# Shaping a nanobody against an Nlp family transcriptional regulator

Binding a surface that mixes charged and greasy groups poses a chemical problem: nonpolar atoms must be covered without stranding the polar ones that lose their water. The site on this target, an Nlp family transcriptional regulator from Magnetovibrionaceae, was such a surface, with lysines and aspartates among small and aliphatic helical residues, bordered by loops. All structures and binding outcomes here were computed predictions, and none was measured experimentally.

Target sequence: MAKQKDTHWWDVKAALGKKGISLSEVALRHGVSTAAIAKIKRVPNARLQSAIAEVLGAAPQDIWPSRYYVSSGRPVRPSTWLRKNNRTMRRAHVKKSEAA

Starting nanobody: QVQLVESGGSLVQPGGSLRLSCAASGRTSRIYIVGWFRQAPGKEREFVAAINLSSGSTNYADSAKGRFTLSRDNTKNTVYLQMNSLKPDDTAVYYCAATTINILTNDEELYNYWGQGTQVTVSS

Backbone model:
């Protein structure tokens, strides 16, 4: 099988728009700020990813396959995901003390 | 700009099998997902199954799991729905649908293109 890529954020927003639902509405329903839900573009958040996926009639693993383990379907920790996928924004020495 | 044509619907006995086809033509390069929906008389149209044409990933409704199998032939722009162990409750018009949004969705609102349907009847 071809490797599945994450759905582009613009496609996620377009799908929400077709259903007449804004990111602000999803944020409101889940008691989070608009800024918190907007961060999903760049930072994993399994709870909010599931909220968006439910609105879109899809599994979050099918929208953001890179953010979930293939075998278990469990979410990858945000820190682990960021380390593997955020190479242009991460300095080698930042946060090494937190990993210890 | 995309046309979808279903075929293969017929009358079968309970326990029988049937393969539906969905042939796509026109500007098919932008189609990411093909889905199957069905509508029984007097009921709302419901999701059956969908396939991502690039990855081959599938999503099945609970009523279809274990009995129905999606497959694709990208060289023919065709998706197949193999239906086994058919029950009278599977009687419906089956519609093929497609979307240009790369989300493997069960929500019919997100599908842009629709076929005219093919009748499946399961009766003894």
């Amino acid at each position: 099988m071809a490797k599945q890529k994450d759905t582009h954020w613009w496609d996620v927003k377009a799908a929400l728009g077709k259903k007449g639902i804004s990111l602000s509405e999803v944020a409101l329903r889940h008691g989070v700020s608009t800024a918190a839900i907007a961060k999903i573009k760049r930072v994993p958040n399994a709870r909010l990813q599931s909220a968006i996926a439910e609105v879109l009639g899809a599994a979050p693993q099918d929208i953001w396959p890179s953010r979930y383990y293939v075998s278990s379907g469990r979410p990858v920790r945000p820190s682990t995901w960021l380390r593997k996928n955020n190479r242009t924004m991460r300095r080698a020495h930042v946060k090494k003390s937190e990993a210890a | 700009q995309v046309q979808l044509v279903e075929s293969g619907g017929s009358l079968v006995q309970p326990g029988g099998s049937l393969r539906l086809s969905c042939a796509a033509s026109g500007r098919t390069s932008r189609i990411y997902i093909v889905g199957w929906f069905r509508q029984a008389p007097g009921k709302e149209r419901e999701f059956v199954a969908a396939i991502n044409l690039s990855s081959g990933s599938t999503n099945y409704a609970d009523s279809a799991k274990g009995r129905f199998t999606l497959s694709r032939d990208n060289t023919k722009n065709t998706v197949y729905l193999q239906m086994n162990s058919l029950k009278p409750d599977d009687t419906a018009v089956y519609y093929c649908a497609a979307t240009t949004i790369n989300i493997l969705t069960n929500d019919e609102e997100l599908y842009n293109y629709w076929g005219q349907g093919t009748q499946v009847t399961v009766s003894s």

Residues were numbered sequentially along each chain, without an antibody numbering scheme. Each round mutated the nanobody and compared the result with the baseline, the best design up to that point.

## CDR3 along the target's helices and loops

The first round combined Ser57→Gln in CDR2 with Leu110→Glu in CDR3, and scored far below the starting design. Ser57 had hydrogen-bonded to target Gln4, while Leu110 had rested against target Ala15, Lys18 and Lys19. The variant could not be placed reliably. Glutamate might seem to suit two lysines, but their stems are hydrocarbon, and losing a nonpolar partner for them may have been costly.

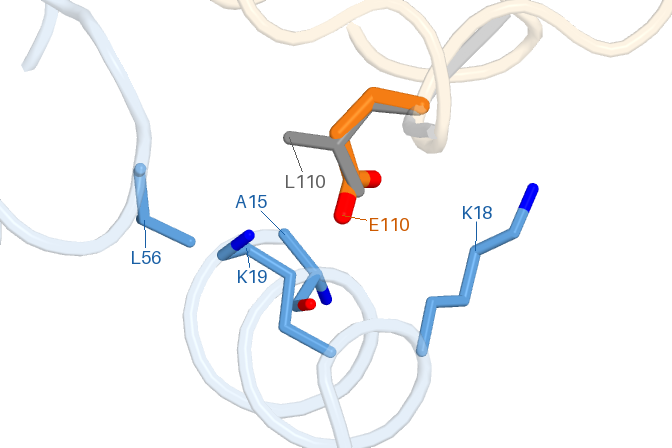
Leu110→Glu is overlaid on the earlier pose near target Ala15, Lys18, Lys19 and Leu56, with the old side chain gray, the new one orange and target residues blue. Each close-up shows one of several predicted models, with close polar atoms joined by dashes; the text counts only contacts that most of the models share.

With Gly56→Asp, Asn102→Gln, Thr105→Ser and Leu110→Ser, the modelled interaction became far weaker. The nanobody's Gly56 had lacked a steady contact, Asn102 had bonded through its backbone to target Thr7, and Thr105 had bonded to the backbone of target Leu56. No dependable pose emerged. Serine offers little of leucine's nonpolar surface, although any of the four mutations could have contributed.

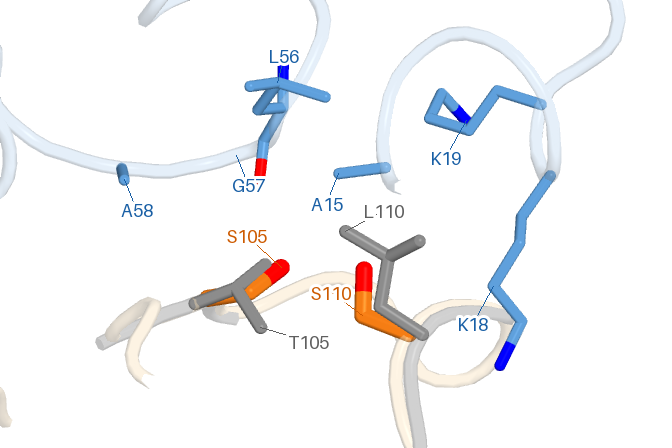
Leu110→Ser and Thr105→Ser are overlaid on the earlier pose near target Ala15, Lys18, Lys19, Leu56 and Gly57.

Thr105→Leu with Leu110→Ile gave a much poorer predicted binder, again with an uncertain pose. Leucine has no hydroxyl to offer the backbone of target Leu56, and isoleucine branches closer to the main chain than leucine does. Either the missing polar group or the altered shape might have mattered.

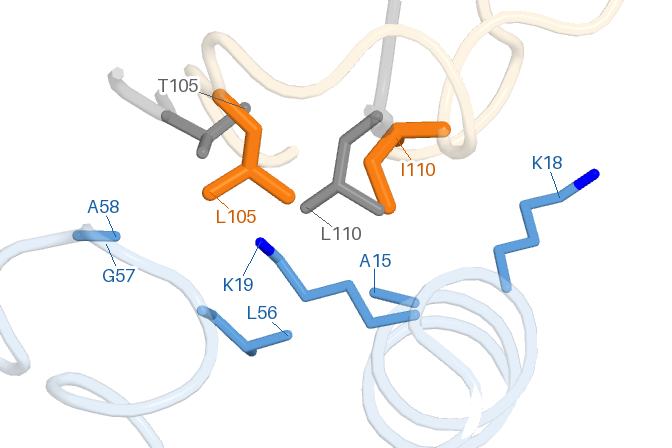
Leu110→Ile and Thr105→Leu are shown with target Ala15, Lys18, Lys19, Leu56 and Gly57.

Ile101→Thr and Asp107→Gly together scored below the baseline. Ile101 had leaned on target Ala15 and Lys18, whereas threonine only grazed target Asp11. Glycine gave up Asp107's packing and salt bridge with target Lys19, and nanobody Ile103 lost touch with target Ile63. New contacts from nanobody Asn59 and Glu109 apparently could not compensate.

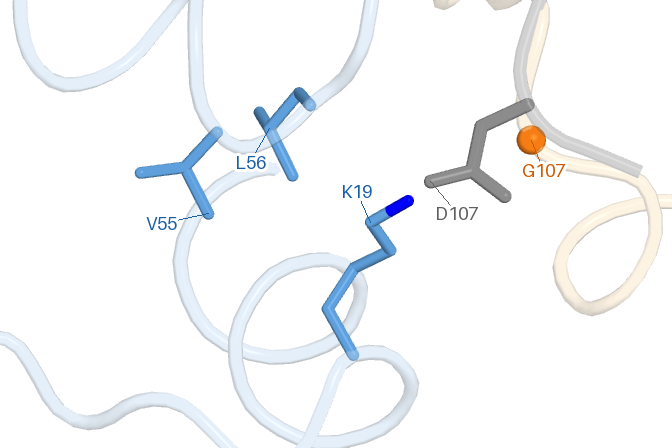
Asp107→Gly is shown with target Lys19, Val55 and Leu56.

Pairing Asn59→Leu with Asn106→Thr weakened the modelled interaction. Position 59 lost its faint contact with target Gly57. Thr106 kept the backbone-to-backbone hydrogen bond to that glycine and exchanged asparagine's packing for another hydrogen bond, while nanobody Thr105 added one too. These extra bonds did not bring a better result, and the contacts left the reason unclear.

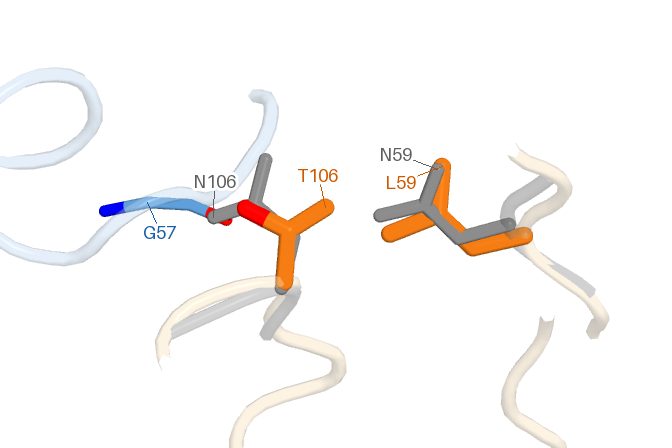
Asn106→Thr and Asn59→Leu are shown with target Gly57.

Leu104→Tyr, made alone, scored far below the baseline. Leucine had lain against target Asp62, but with tyrosine no convincing complex was found. A long, rigid ring probably could not fit where the aliphatic side chain had sat.

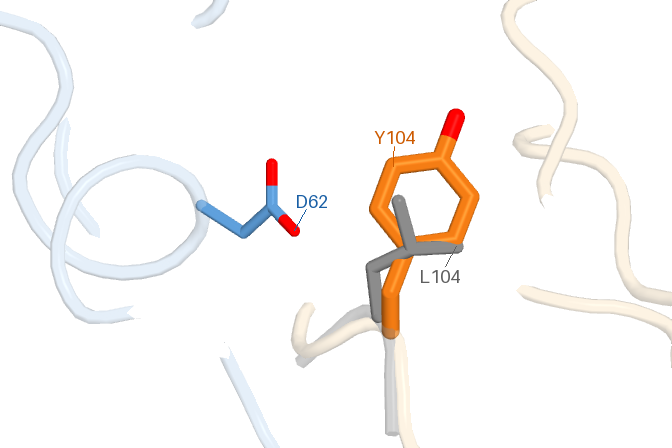
Leu104→Tyr is shown with target Asp62.

The variant carrying Asn102→Lys and Leu104→Ser was also a far poorer predicted binder. Its placement was too uncertain to show whether the backbone bond to target Thr7 or the contact with target Asp62 survived. Shrinking Leu104 was a plausible cause, though its effect could not be separated from the lysine's.

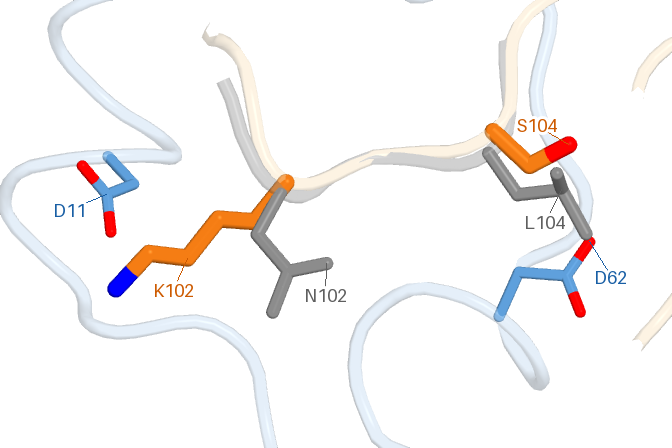
Asn102→Lys and Leu104→Ser are shown with target Asp11 and Asp62.

## The helix bearing target Asp11 and Lys18

Asn112→Asp strengthened the modelled interaction and became the baseline. Asparagine had only brushed target Lys18, while aspartate formed a salt bridge with it. Because the two side chains are nearly the same shape and nothing else was mutated, the added negative charge was the likely source of the gain.

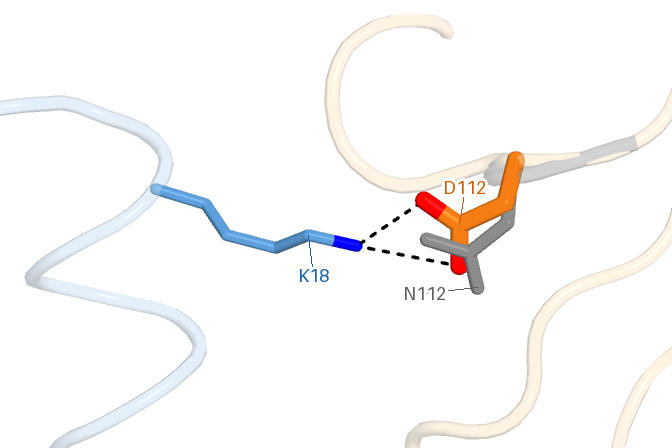
Asn112→Asp is shown with target Lys18.

Ser57→Thr and Ile101→Leu scored above that new baseline, and both were carried forward. Thr57 kept the hydrogen bond to target Gln4 and added packing against it. Leu101 retained target Ala15 and Lys18 and also reached Asp11 and Ala14. Nearby, nanobody Asn102 gained a backbone bond to target Asp11, and Ile103 shifted from target Thr7 and Ile63 to Val12 and Leu56. The loop seemed to sit more snugly along the helix, although neither mutation was tested alone.

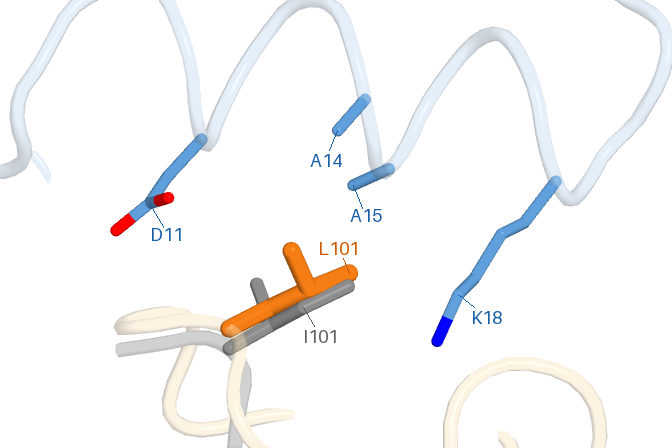
Ile101→Leu is shown with target Asp11, Ala14, Ala15 and Lys18.

## The contact at target Asp62

Leu104→Gly made the modelled interaction much weaker. In place of leucine's firm contact with target Asp62, glycine merely skimmed target Gly57, Ala58 and Asp62. Nanobody Asn102 lost its bond to target Asp11, and Ile103 slipped from target Val12 and Leu56 back toward Thr7. Leu104 therefore seemed to help position its neighbours as well as making its own contact.

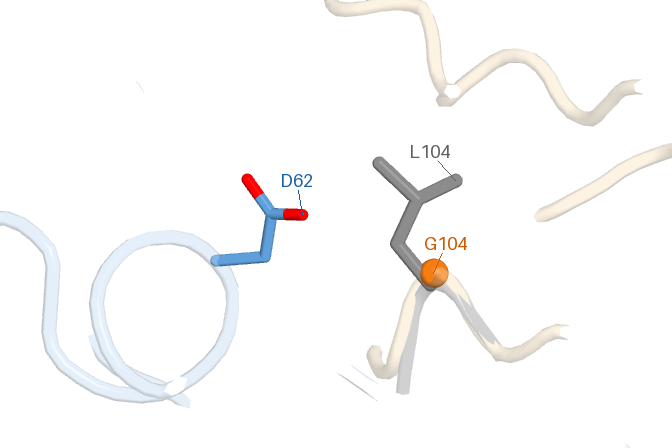
Leu104→Gly is shown with target Asp62.

Thr99→Asp with Leu104→Val produced a poorer predicted binder. Asp99 formed no salt bridge with target Lys18 and lost even threonine's slight contact with it. Valine hardly reached target Asp62, and the neighbouring residues shifted as they had with glycine, suggesting that a shorter hydrophobic side chain was not enough.

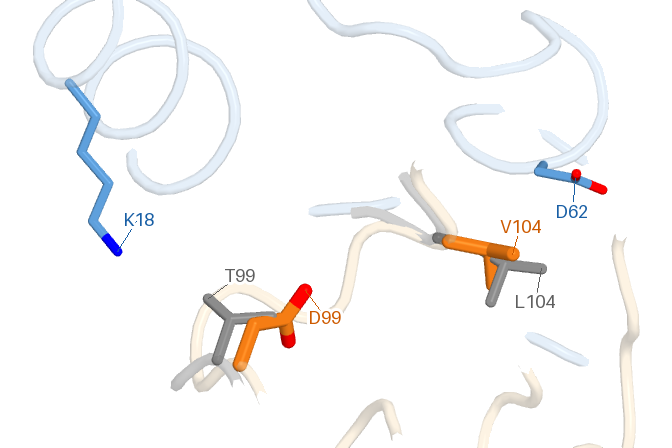
Leu104→Val and Thr99→Asp are shown with target Lys18 and Asp62.

## The target's N-terminal segment and the adjoining helix

Arg30→Ser and Tyr32→Lys in CDR1, together with Thr99→Leu and Asn102→Glu, gave a better predicted binder, which became the baseline. Neither new CDR1 residue held a steady contact, Leu99 only grazed target Lys18, and Glu102 kept the backbone bonds to target Thr7 and Asp11. The gains appeared elsewhere: nanobody Ile103 met target Ala15, Thr105 bonded to the backbone of target Gly57, and Leu110's backbone bonded to target Lys18. Nanobody Ser55 lost its packing with target Gln4, and Thr57 lost its hydrogen bond there. The benefit may have been indirect, and no single mutation could be credited.

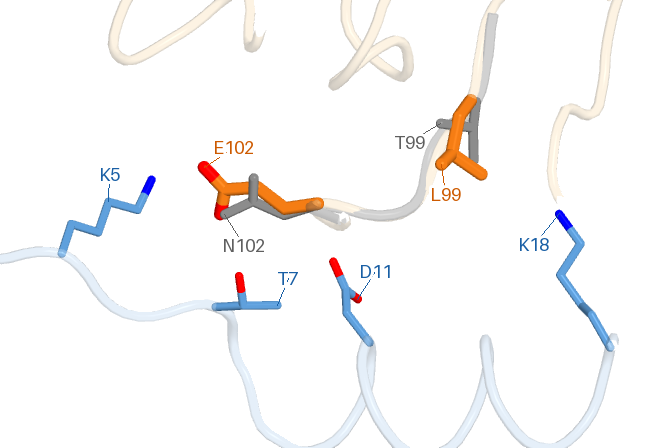
Asn102→Glu and Thr99→Leu are shown with target Lys5, Thr7, Asp11 and Lys18.

The reversal Glu102→Asn scored about level with the baseline, so glutamate stayed. Both residues made the same bonds to target Thr7 and Asp11 through their main chain. Glutamate's charge was thus unlikely to explain the preceding gain.

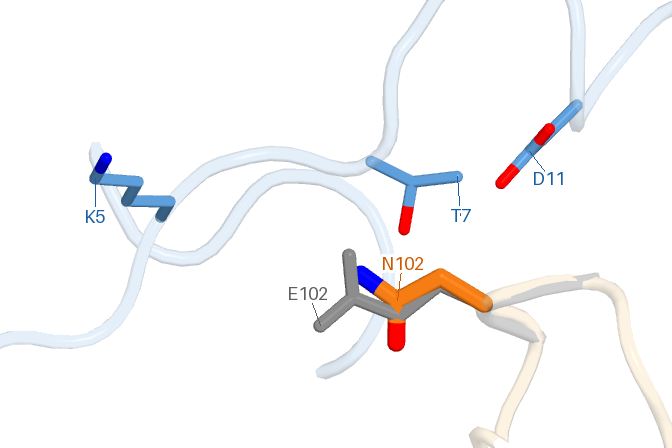
Glu102→Asn is shown with target Lys5, Thr7 and Asp11.

Combining Ser54→Asn with Glu102→Asn left the modelled interaction essentially unchanged, and neither was kept. Asn54 came into light contact with target Ala2, position 102 held its backbone bonds, and nanobody Ser55 and Thr57 regained their contacts with target Gln4. That recovery brought no clear benefit, suggesting that CDR2 contributed little there.

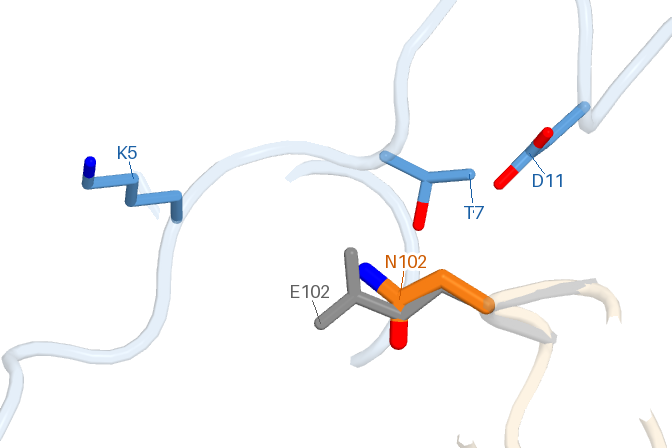
Glu102→Asn, from the double mutant, is shown with target Lys5, Thr7 and Asp11.

Glu102→Lys and Leu110→Gln scored below the baseline. Lys102 kept the bond to target Thr7, added packing there and bonded to the backbone of target Lys5, but lost the bond to target Asp11. Gln110 still lay against target Ala15 and Lys18 and added a bond to Ala15's backbone, yet gave up target Lys19 and Leu56. Nanobody Asp107 also lost its packing against target Lys19. The new polar contacts, including restored ones to target Gln4, apparently did not offset these losses.

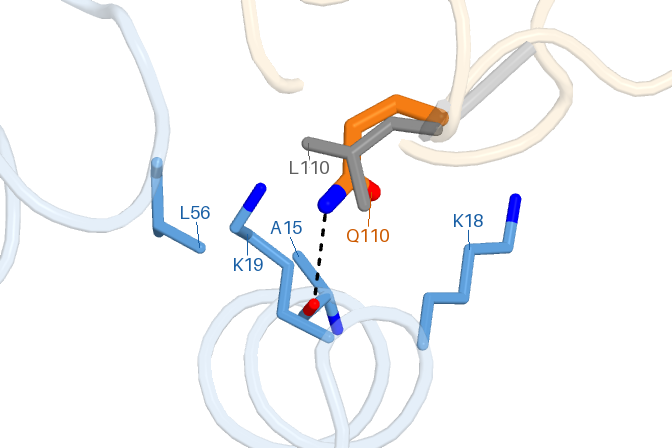
Leu110→Gln is shown with target Ala15, Lys18, Lys19 and Leu56.

Ser54→Val was neither a better nor a poorer predicted binder to any clear degree, and the baseline stood. Neither side chain made a lasting target contact, so the added hydrophobic surface presumably had nothing to cover.

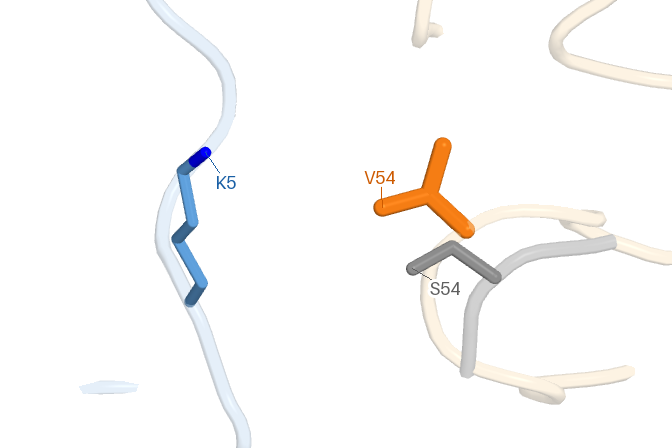
Ser54→Val is shown with target Lys5.

## The nonpolar patch and target Lys19

With Ile103→Met, Leu104→Val, Asp107→Val and Glu109→Gln, the modelled interaction grew far weaker. Met103 kept target Leu56 and Ile63 and reached Ala58, but left Val12 and Ala15. Val104 again fell short of firm contact with target Asp62. Val107 lay against target Lys19 and Leu56, while Gln109 only brushed the lysines, so both salt bridges to Lys19 vanished. Neighbouring contacts with target Asp11, Ala14 and Gly57 were lost as well. Charge pairing and fit probably both suffered, in unknown proportions.

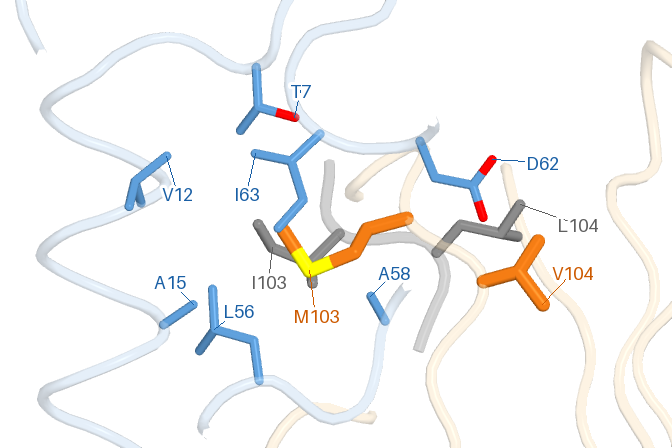
Ile103→Met and Leu104→Val are shown with target Thr7, Val12, Ala15, Leu56, Ala58, Asp62 and Ile63.

## What the target asked of a binder

The best design carried Arg30→Ser, Tyr32→Lys, Ser57→Thr, Thr99→Leu, Ile101→Leu, Asn102→Glu and Asn112→Asp. It was a far better predicted binder than the starting nanobody, with a confidently modelled interface.

Final nanobody: QVQLVESGGSLVQPGGSLRLSCAASGRTSSIKIVGWFRQAPGKEREFVAAINLSSGTTNYADSAKGRFTLSRDNTKNTVYLQMNSLKPDDTAVYYCAALTLEILTNDEELYDYWGQGTQVTVSS

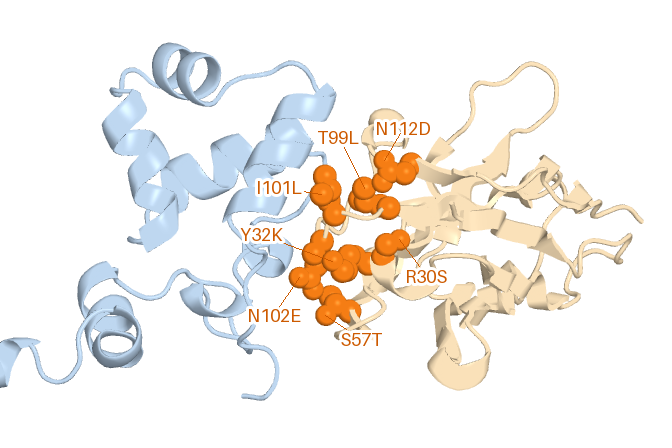
The final complex is shown with the target pale blue, the nanobody pale orange and side chains that differ from the start as orange spheres.

The predictions favored an interface carried by CDR3, with aliphatic side chains at its centre. Leu101 covered target Asp11, Ala14 and Ala15; Ile103 met target Val12, Ala15, Leu56 and Ile63; and Leu110 spanned target Ala15, Lys18, Lys19 and Leu56. Leu104, against target Asp62, had the most direct support, since both tyrosine and glycine scored far lower on their own. Every replacement of Leu110 also scored lower, though always alongside other mutations.

Around this core, the predictions favored acidic residues that reached the target's lysines: Asp107 and Glu109 for Lys19, and Asp112 for Lys18. Hydrogen bonds tied nanobody Thr105 and Asn106 to the backbone of target Leu56 and Gly57. Position 102 bonded to target Thr7 and Asp11 through its main chain, and glutamate and asparagine served about equally.

The changes to avoid, by these predictions, were resizing Leu104, trading core packing for polar groups and removing the acidic partners of target Lys19. An extra acid out of reach of a lysine, or extra CDR2 contact with the target's N-terminus, showed no predicted benefit.